# A minibinder against an ArsR-type helix-turn-helix domain

The binder covers a largely helical surface of an HTH arsR-type domain-containing protein from Pseudomonadota, where hydrophobic side chains lie among polar ones. All structures and outcomes here come from computation, not from experiment.

Target sequence: MIENMNTKTASILFDSLASPVRLRIFQTLMETGVEGMIAGDLAKVLNIAPNNLSFHLKNLSKSGLVSCEINGRFVRYYANLDLMTALISFLTKNCCSKSDSHHRCEEFCK

Starting binder sequence: MSEKRKKYIKELKKALEFYADYVRRRKAESGKVSSAEILEEALSDPEVQRAFQKMYSELLKLL

Predicted structure:
Amino acid sequence: MIENMNTKTASILFDSLASPVRLRIFQTLMETGVEGMIAGDLAKVLNIAPNNLSFHLKNLSKSGLVSCEINGRFVRYYANLDLMTALISFLTKNCCSKSDSHHRCEEFCK
Amino acid sequence: MSEKRKKYIKELKKALEFYADYVRRRKAESGKVSSAEILEEALSDPEVQRAFQKMYSELLKLL
């Protein structure tokens, strides 16, 4: 949802992704698309201890960047690409209000 | 996965890496600066804004 994106929300998302480990986790999940990946596979692909991965997935889930689903005994994780698109859209909106190239931003933003 | 979706993910990764690196560098330079302050700085920086505009325009083509 784009209607609640603001500077406070955006900074929370960027704080979550400022960790090199969390960035790698999120990028890996982005590549899986709609299929996602179970935690065990994530730990293997990233060469990260399962407890360390679990700690970072909790942060990513709290920020909204990652969601999960229980599939039997496994937890499958997904990247929230719509949230990332909303974040980037938010960043470009403010460009139109503060740039010396206001006319070009207006054409782009429309 | 389609080629259009692969390119969309590739462009998202570029945008993400760009800003995440920016935030990490700013925090390494000053441990007291908050992420909200860094975000406001990035929103006022023409080079950062041009990069986001370019990345967003590529994403729109792929939606």
């Amino acid at each position: 949802m784009i209607e609640n994106m603001n500077t406070k929300t955006a900074s929370i998302l960027f704080d979550s992704l400022a960790s090199p480990v969390r960035l790698r986790i999120f990028q890996t999940l982005m590549e899986t698309g709609v299929e996602g990946m179970i935690a065990g596979d994530l730990a293997k692909v990233l060469n990260i201890a399962p407890n360390n991965l679990s700690f970072h997935l909790k942060n990513l889930s709290k920020s909204g960047l990652v969601s999960c689903e229980i599939n039997g005994r496994f937890v499958r994780y997904y990247a929230n690409l719509d949230l990332m698109t909303a974040l980037i859209s938010f960043l470009t909106k403010n460009c139109c209000s503060k740039s010396d190239s206001h006319h070009r931003c207006e054409e782009f933003c429309k | 996965m389609s080629e259009k979706r692969k390119k969309y993910i590739k462009e998202l990764k570029k945008a993400l890496e760009f800003y995440a690196d920016y935030v990490r560098r700013r925090k390494a330079e000053s441990g007291k600066v908050s992420s909200a302050e860094i975000l406001e700085e990035a929103l006022s920086d023409p080079e950062v804004q041009r990069a986001f505009q370019k990345m967003y325009s590529e994403l729109l083509k792929l939606l």

The binder has 63 residues and three helices. Its first helix lies against the target's Phe14, Leu17, Leu23, Gln27, Met30 and Glu31, its second against the stretch from Thr7 to Asp15 and against Leu91, and its third mainly against Ile88 to Cys95 and Phe108. Each candidate adds mutations to the current lead, which at first is the starting binder.

## R5V + K13R + E17L

Suppose R5V + K13R + E17L is introduced: what happens to binding? Predicted binding decreases, and the starting binder remains the lead.

All three positions lie in the binder's first helix. Arg5 grazes the target's Gly33 and Leu81, Lys13 rests against its Gln27, and Glu17 has no stable partner. The candidate cannot be placed reliably, so its contacts are unknown and no one mutation can be blamed.

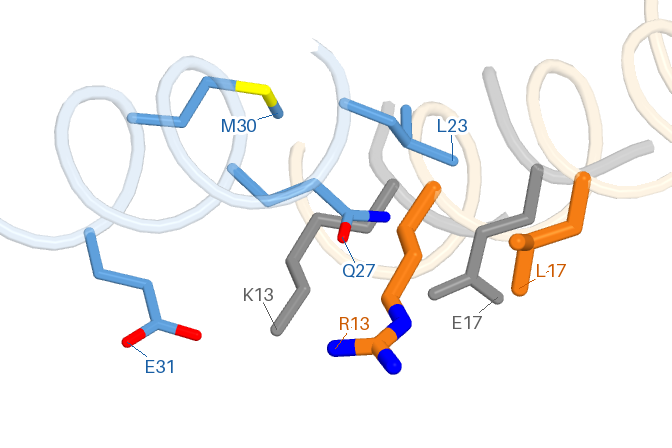
K13R and E17L laid onto the earlier pose near target Leu23, Gln27, Met30 and Glu31, with old side chains gray, new ones orange and target residues blue. In every panel, a dashed line is a polar contact in that particular model; only those that persist from model to model count as bonds in the text.

## K13M + V23T + R24M

Does the K13M + V23T + R24M candidate hold the target as well as before? Yes, and it is predicted to hold far better. It becomes the current lead.

The binder's Met13 keeps lysine's contact with the target's Gln27 and adds Leu23, while binder Tyr8 gains Ile88 and Tyr56 loses Ser89. Binder positions 23 and 24 make no lasting contact before or after. An uncharged, flexible chain plausibly suits this partly hydrophobic patch, though the three mutations share the credit.

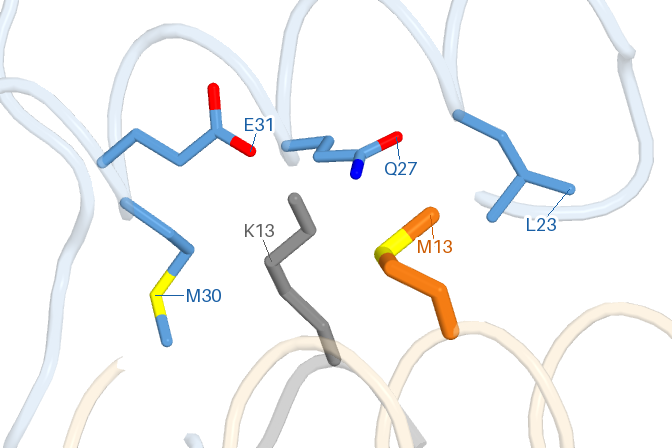
K13M beside target Leu23, Gln27, Met30 and Glu31.

## L16Y + E17Y + L43A

Would L16Y + E17Y + L43A bind any differently from the current lead? Yes, far more weakly in the prediction, so it is dropped.

In the lead, binder Leu16 nestles among the target's Phe14, Leu17 and Leu23, Glu17 skims Leu23, and Leu43 meets Leu91. No dependable binding mode emerges for the candidate. Tyrosines may crowd the first patch, while alanine may leave a gap at the second.

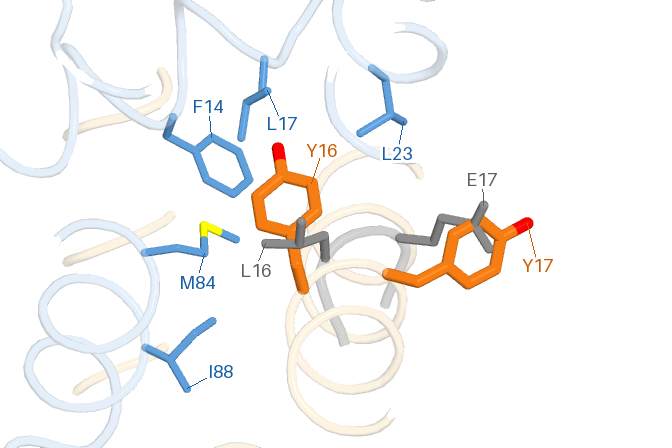
L16Y and E17Y with target Phe14, Leu17, Leu23, Met84 and Ile88.

## I9P

Would one expect I9P to bind less well than the current lead? Yes, much weaker binding is predicted, and Ile9 stays.

The binder's Ile9 lies against the target's Met30 and Glu31. Proline lacks the amide hydrogen that a helix needs, so it probably distorts the first helix as well as removing that packing. The modelled placement becomes uncertain.

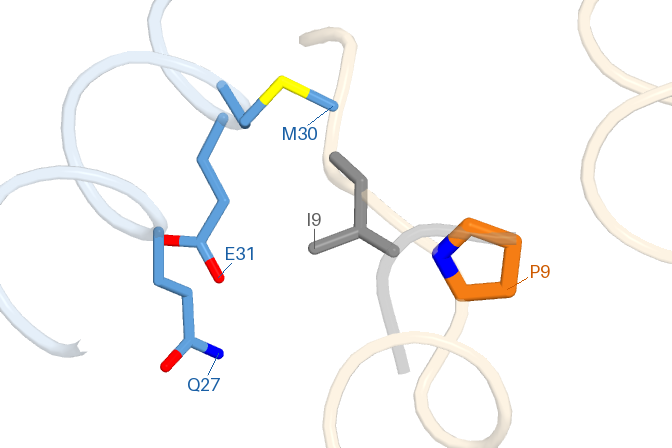
I9P laid onto the earlier pose near target Gln27, Met30 and Glu31.

## Y56W

How does Y56W alter recognition of the target? Predicted recognition worsens sharply, and the lead is unchanged.

Tyr56, in the binder's third helix, sits on the target's Ile88 and Thr92. Tryptophan keeps both and reaches Phe108. Binder Leu12, Leu16 and Gln53 also gain partners, though Leu59 loses the target's Thr85. These contacts do not explain the decline, and they show that touching more need not mean fitting better.

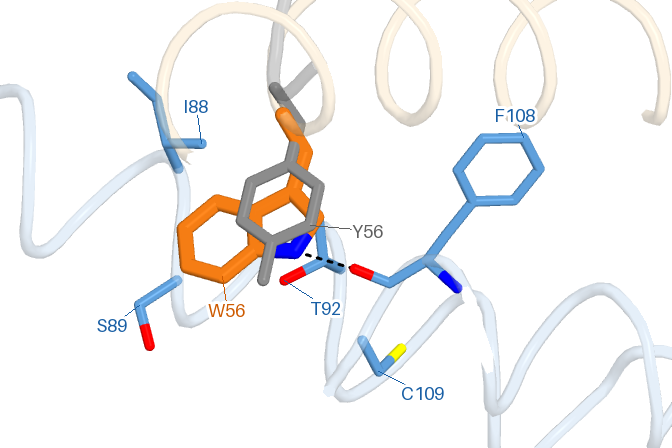
Y56W among target Ile88, Ser89, Thr92, Phe108 and Cys109.

## E17F

If E17F is introduced, what happens to binding? It is predicted to fall steeply, so Glu17 stays.

The binder's Glu17 only brushes the target's Leu23. A phenyl ring might seem a good neighbour for leucine, yet the candidate has no reliable position on the target. Glutamate may matter for its charge or its support of the helix, but the contacts give no answer.

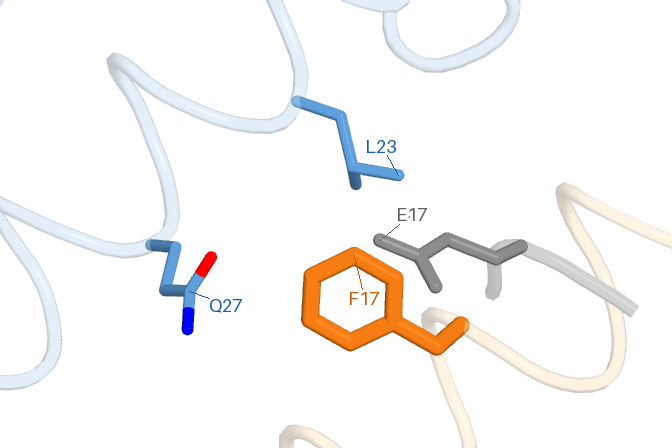
E17F near target Leu23 and Gln27.

## Y8F + I9F + F52M

Does Y8F + I9F + F52M still hold the target as well as before? No, its predicted hold is far poorer, and it is set aside.

In the lead, binder Tyr8 touches the target's Met30 and Ile88, Ile9 touches Met30 and Glu31, and Phe52 touches Phe14 and Leu91. The replacements are all hydrophobic, yet no clear arrangement forms. Shape probably matters here as well as hydrophobicity.

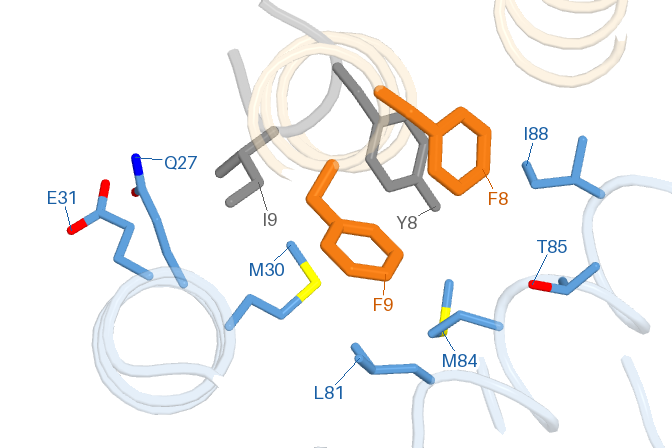
Y8F and I9F near target Met30, Glu31, Met84 and Ile88.

## M1Y + E17S + F52R

Would M1Y + E17S + F52R change how strongly the binder binds? Yes, it is expected to bind far more weakly, and the lead stands.

The binder's terminal Met1 lies against the target's Glu31, and Glu17 is at the rim by Leu23. Arginine at binder position 52 puts a charge where a ring meets the target's Phe14 and Leu91. That is a plausible cost, but the candidate's placement is unresolved and any of the three could contribute.

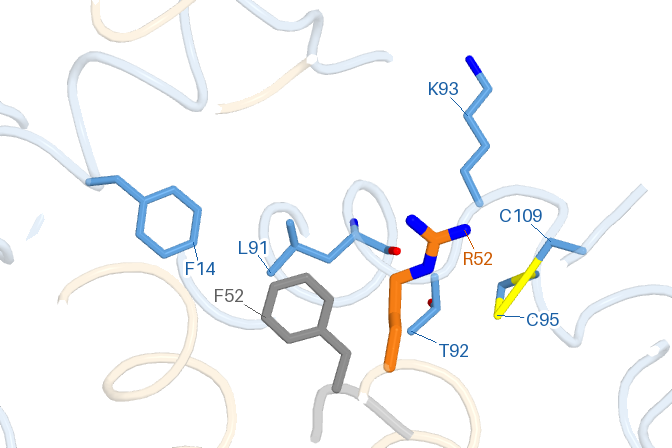
F52R near target Phe14, Leu91, Thr92 and Cys95.

## E40R

Should one expect E40R to bind less well than the current lead? Yes, far weaker binding is expected, and Glu40 is kept.

Glu40, in the binder's second helix, leans on the target's Thr7, which arginine hardly reaches. Binder Leu12 gains the target's Met30 and Leu59 loses Thr85. The reversed charge may be unwelcome near the target's Lys8, although no salt bridge is seen in the lead.

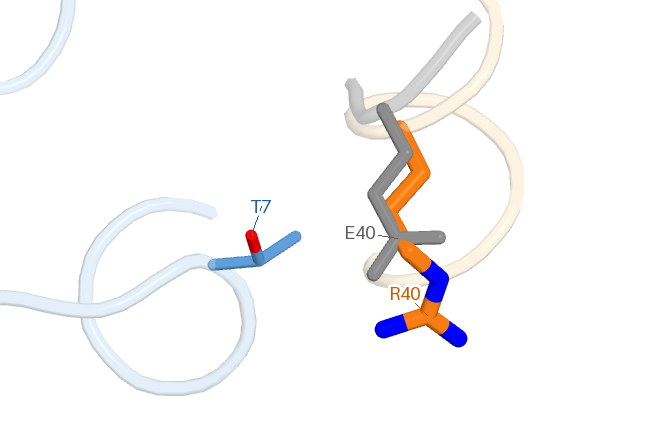
E40R beside target Thr7.

## M1F

What does M1F do to recognition? Computed recognition becomes much worse, so Met1 remains.

Phenylalanine at the binder's tip fails to keep methionine's contact with the target's Glu31. Binder Tyr8 also loses Ile88 and Leu59 loses Thr85, while Leu12, Leu16 and Gln53 gain partners. A rigid ring may be less able than a flexible chain to settle against this edge.

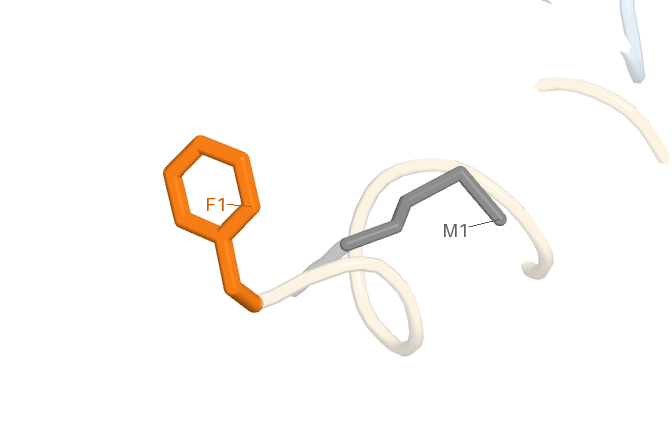
M1F with the old binder laid onto the new pose and no target residue close enough to draw.

## M13L

Suppose M13L is made: what happens to binding? Predicted binding drops heavily, and Met13 is retained.

The binder's Met13 spans the target's Leu23 and Gln27, whereas the leucine candidate finds no convincing placement. Hydrophobicity alone is evidently insufficient. The site may prefer a slender, uncharged chain to leucine's shorter, branched one.

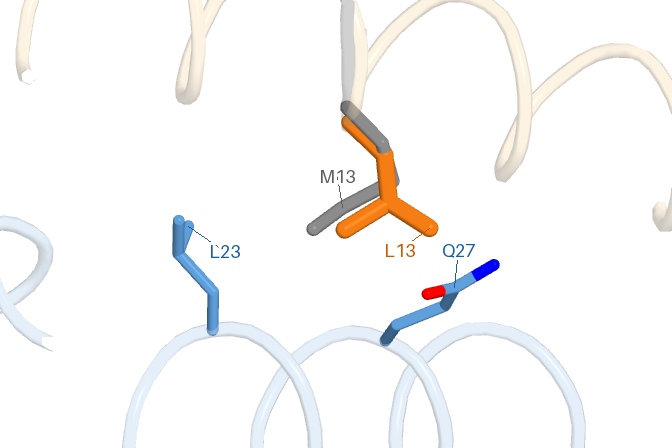
M13L laid onto the earlier pose near target Leu23 and Gln27.

## M1T

Does M1T hold the target as well as the current lead does? No, the modelled hold is much weaker, and the mutation is discarded.

Threonine, like phenylalanine, loses the contact with the target's Glu31. Binder Leu12 again gains Met30 and Leu59 loses Thr85. Since a small polar residue and a large aromatic one both fare badly, methionine's reach and flexibility may be what counts.

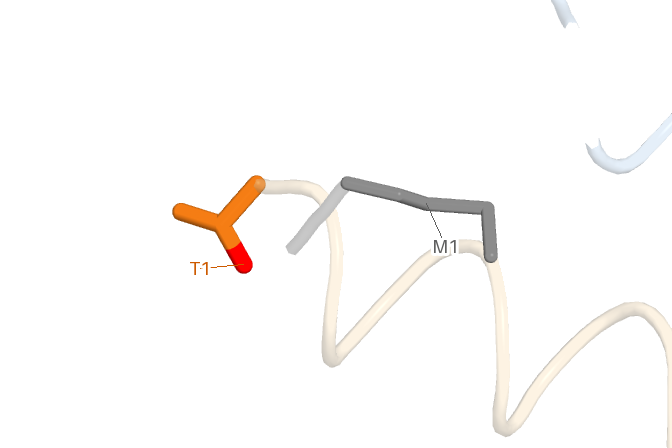
M1T with the old binder laid onto the new pose and no target residue within drawing range.

## R5M + E17M + P46N

Would R5M + E17M + P46N bind any differently? Yes, far more weakly by prediction, so the lead does not change.

In the current lead, binder Arg5 hydrogen-bonds to the backbone of the target's Met30 and Glu31. Methionine has no side-chain donor and loses touch. Binder position 17 still only skims Leu23, position 46 stays off the interface, Met13 loses Leu23 and Leu12 gains Met30. The missing hydrogen bonding is a likely cause, though it is not isolated here.

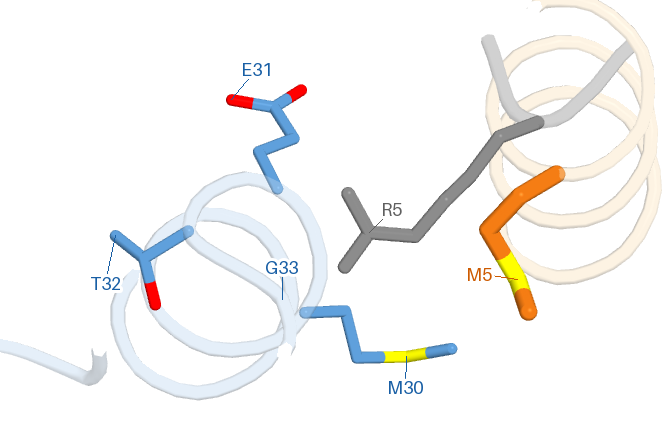
R5M near target Met30, Glu31, Thr32 and Gly33.

## R5Q

Is R5Q expected to bind less well than the current lead? Yes, much weaker binding is predicted, and Arg5 stays.

Glutamine can donate hydrogen bonds, but it is shorter and neutral and makes no lasting contact. New packing by binder Leu12, Leu16 and Tyr56 does not compensate. This single mutation suggests that arginine's length and charge are needed to reach the backbone carbonyls at the end of the target's helix.

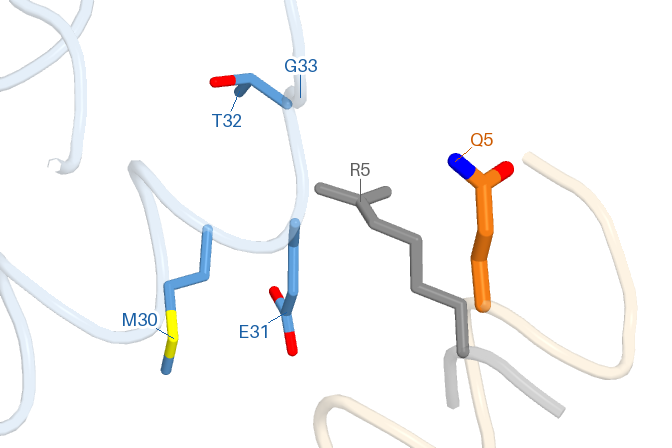
R5Q beside target Met30, Glu31, Thr32 and Gly33.

## Q53H

How does Q53H alter the way the binder recognises the target? Predicted recognition improves greatly, and this candidate becomes the current lead.

Gln53, in the binder's third helix, only grazes the target's Thr92 and Cys109. Histidine settles against Phe108, and its flat ring probably complements that aromatic side chain. The gain comes even though binder Met13 loses the target's Leu23.

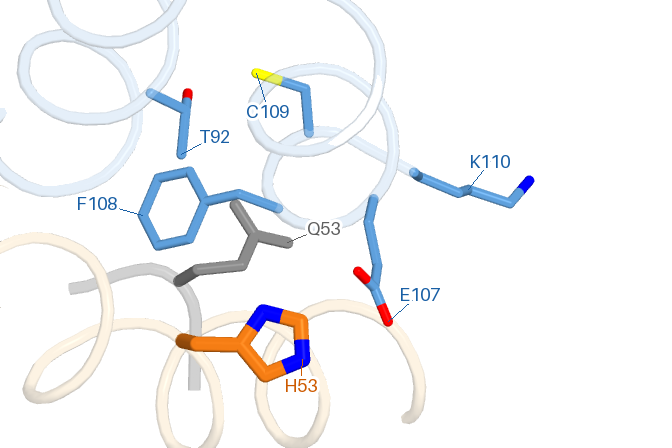
Q53H near target Thr92, Glu107, Phe108, Cys109 and Lys110.

## Y19W + A36P + Y56I

If Y19W + A36P + Y56I is introduced, what happens to binding? Predicted binding decreases greatly, and the lead is kept.

Binder Trp19 adds the target's Leu91 to tyrosine's contact with Phe14, and Pro36 presses on Lys8 and Ser11, which alanine only brushes. Ile56, however, scarcely reaches Ile88 and Thr92. Binder Tyr8 loses Met30 and Ile88, Leu16 trades Phe14 for Phe26 and Met84, and Met24 gains Ala18. Weaker packing around the target's Ile88 may outweigh the additions.

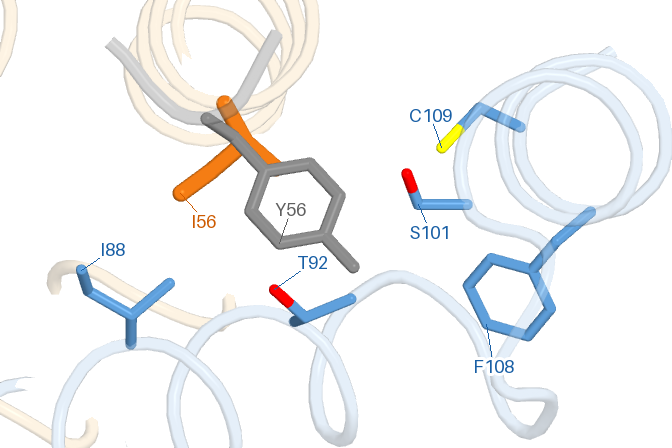
Y56I near target Ile88, Thr92 and Phe108.

## E17Q + Y19D + Q49R

Does E17Q + Y19D + Q49R hold on as well as before? No, it is predicted to hold far less well and is not carried forward.

In the lead, binder Glu17 skims the target's Leu23, Tyr19 lies on Phe14, and Gln49 meets Cys95. The candidate cannot be positioned with confidence. Aspartate removes a ring and brings negative charge toward Phe14 and the target's Asp15, a plausible penalty among the three changes.

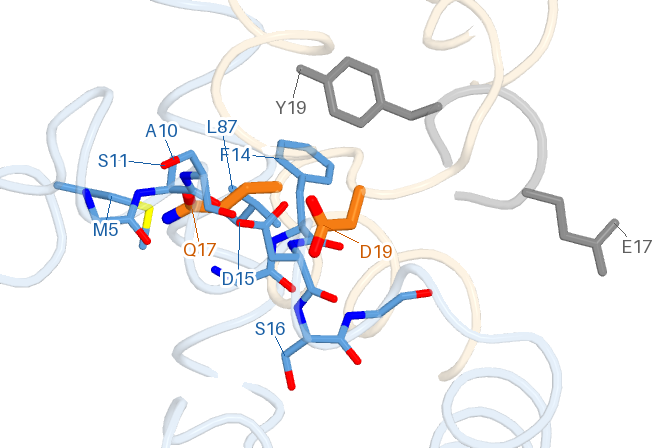
Y19D and E17Q laid onto the earlier pose near target Ser11, Phe14, Asp15 and Leu17.

## A36G + Q49F + F52I

Would A36G + Q49F + F52I bind differently from the current lead? Yes, the computed binding is far weaker, and the lead stands.

Binder Phe49 keeps the target's Cys95 and adds Phe108, but Ile52 holds only Leu91 and lets go of Phe14. Gly36 stays marginal and may loosen the second helix. The binder shifts, bringing new contacts for its Leu12, Met13 and Leu16. These apparently cannot offset the losses.

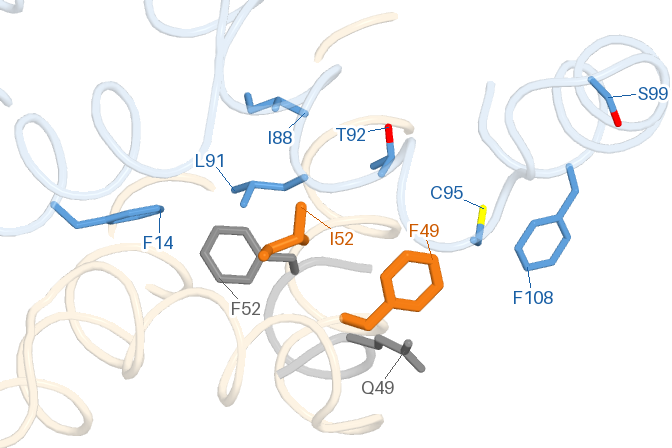
Q49F and F52I among target Phe14, Leu91, Cys95 and Phe108.

## Y19W + E40L + F52V

Would one expect Y19W + E40L + F52V to bind less well? Yes, much weaker binding is expected, and the lead is unchanged.

Binder Trp19 again spans the target's Phe14 and Leu91, and Leu40 keeps Thr7, but Val52 falls short of Phe14. Binder Tyr8 loses Met30, and Leu16 trades Leu23 for Phe26 and Met84. Every candidate replacing Phe52 fares badly, which suggests that its ring matters, although it is never changed alone.

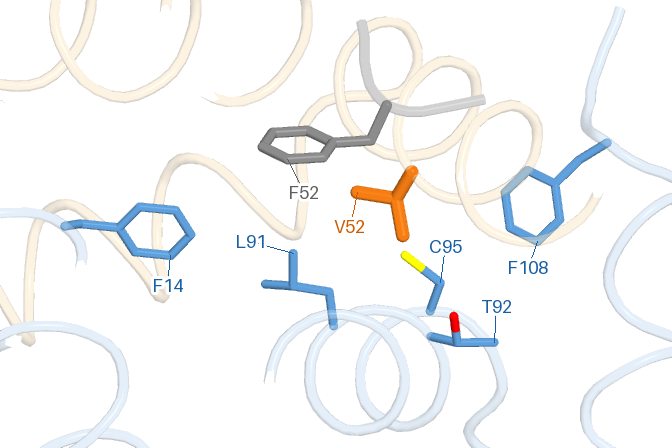
F52V near target Phe14, Leu91, Thr92, Cys95 and Phe108.

## What this target wants from a binder

The best design carries K13M + V23T + R24M + Q53H. It is predicted to bind far better than the starting binder, with a confidently modelled interface.

Final binder sequence: MSEKRKKYIKELMKALEFYADYTMRRKAESGKVSSAEILEEALSDPEVQRAFHKMYSELLKLL

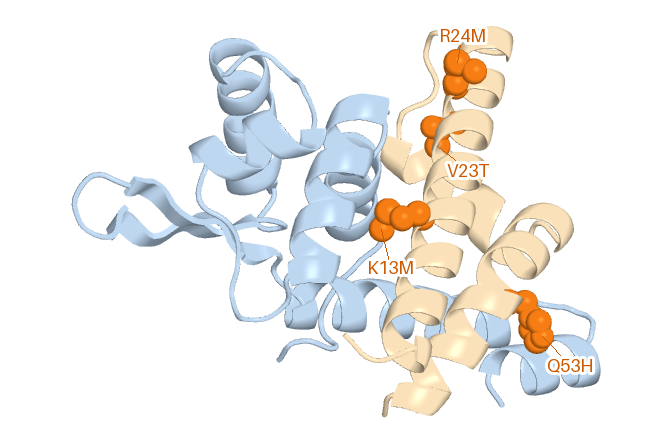
The whole final complex, with the target pale blue, the binder pale orange and side chains that differ from the start as orange spheres.

The predictions favor a closely fitted hydrophobic centre. Binder Leu16, Tyr19, Leu39 and Phe52 surround the target's Phe14, Leu43 and Phe52 cover Leu91, and Tyr8, Met55, Tyr56 and Leu59 gather around Ile88.

At the edges, they favor flexible methionines at binder position 1, by the target's Glu31, and position 13, by Phe26 and Gln27. They also favor Arg5 bonding to the target's Met30 backbone, Ile9 against Met30 and Glu31, Glu40 against Thr7, and a histidine ring at position 53 against Phe108. Binder Ser35 hydrogen-bonds to the target's Asp15 but is never varied.

The predictions disfavor proline at binder position 9, leucine at 13, phenylalanine at 17, arginine at 40, tryptophan at 56, and the replacements tried for Met1 and Arg5. Less directly, they argue against shrinking or charging the aromatic residues facing the target's Phe14. Extra bulk and extra contacts alone do not improve predicted binding.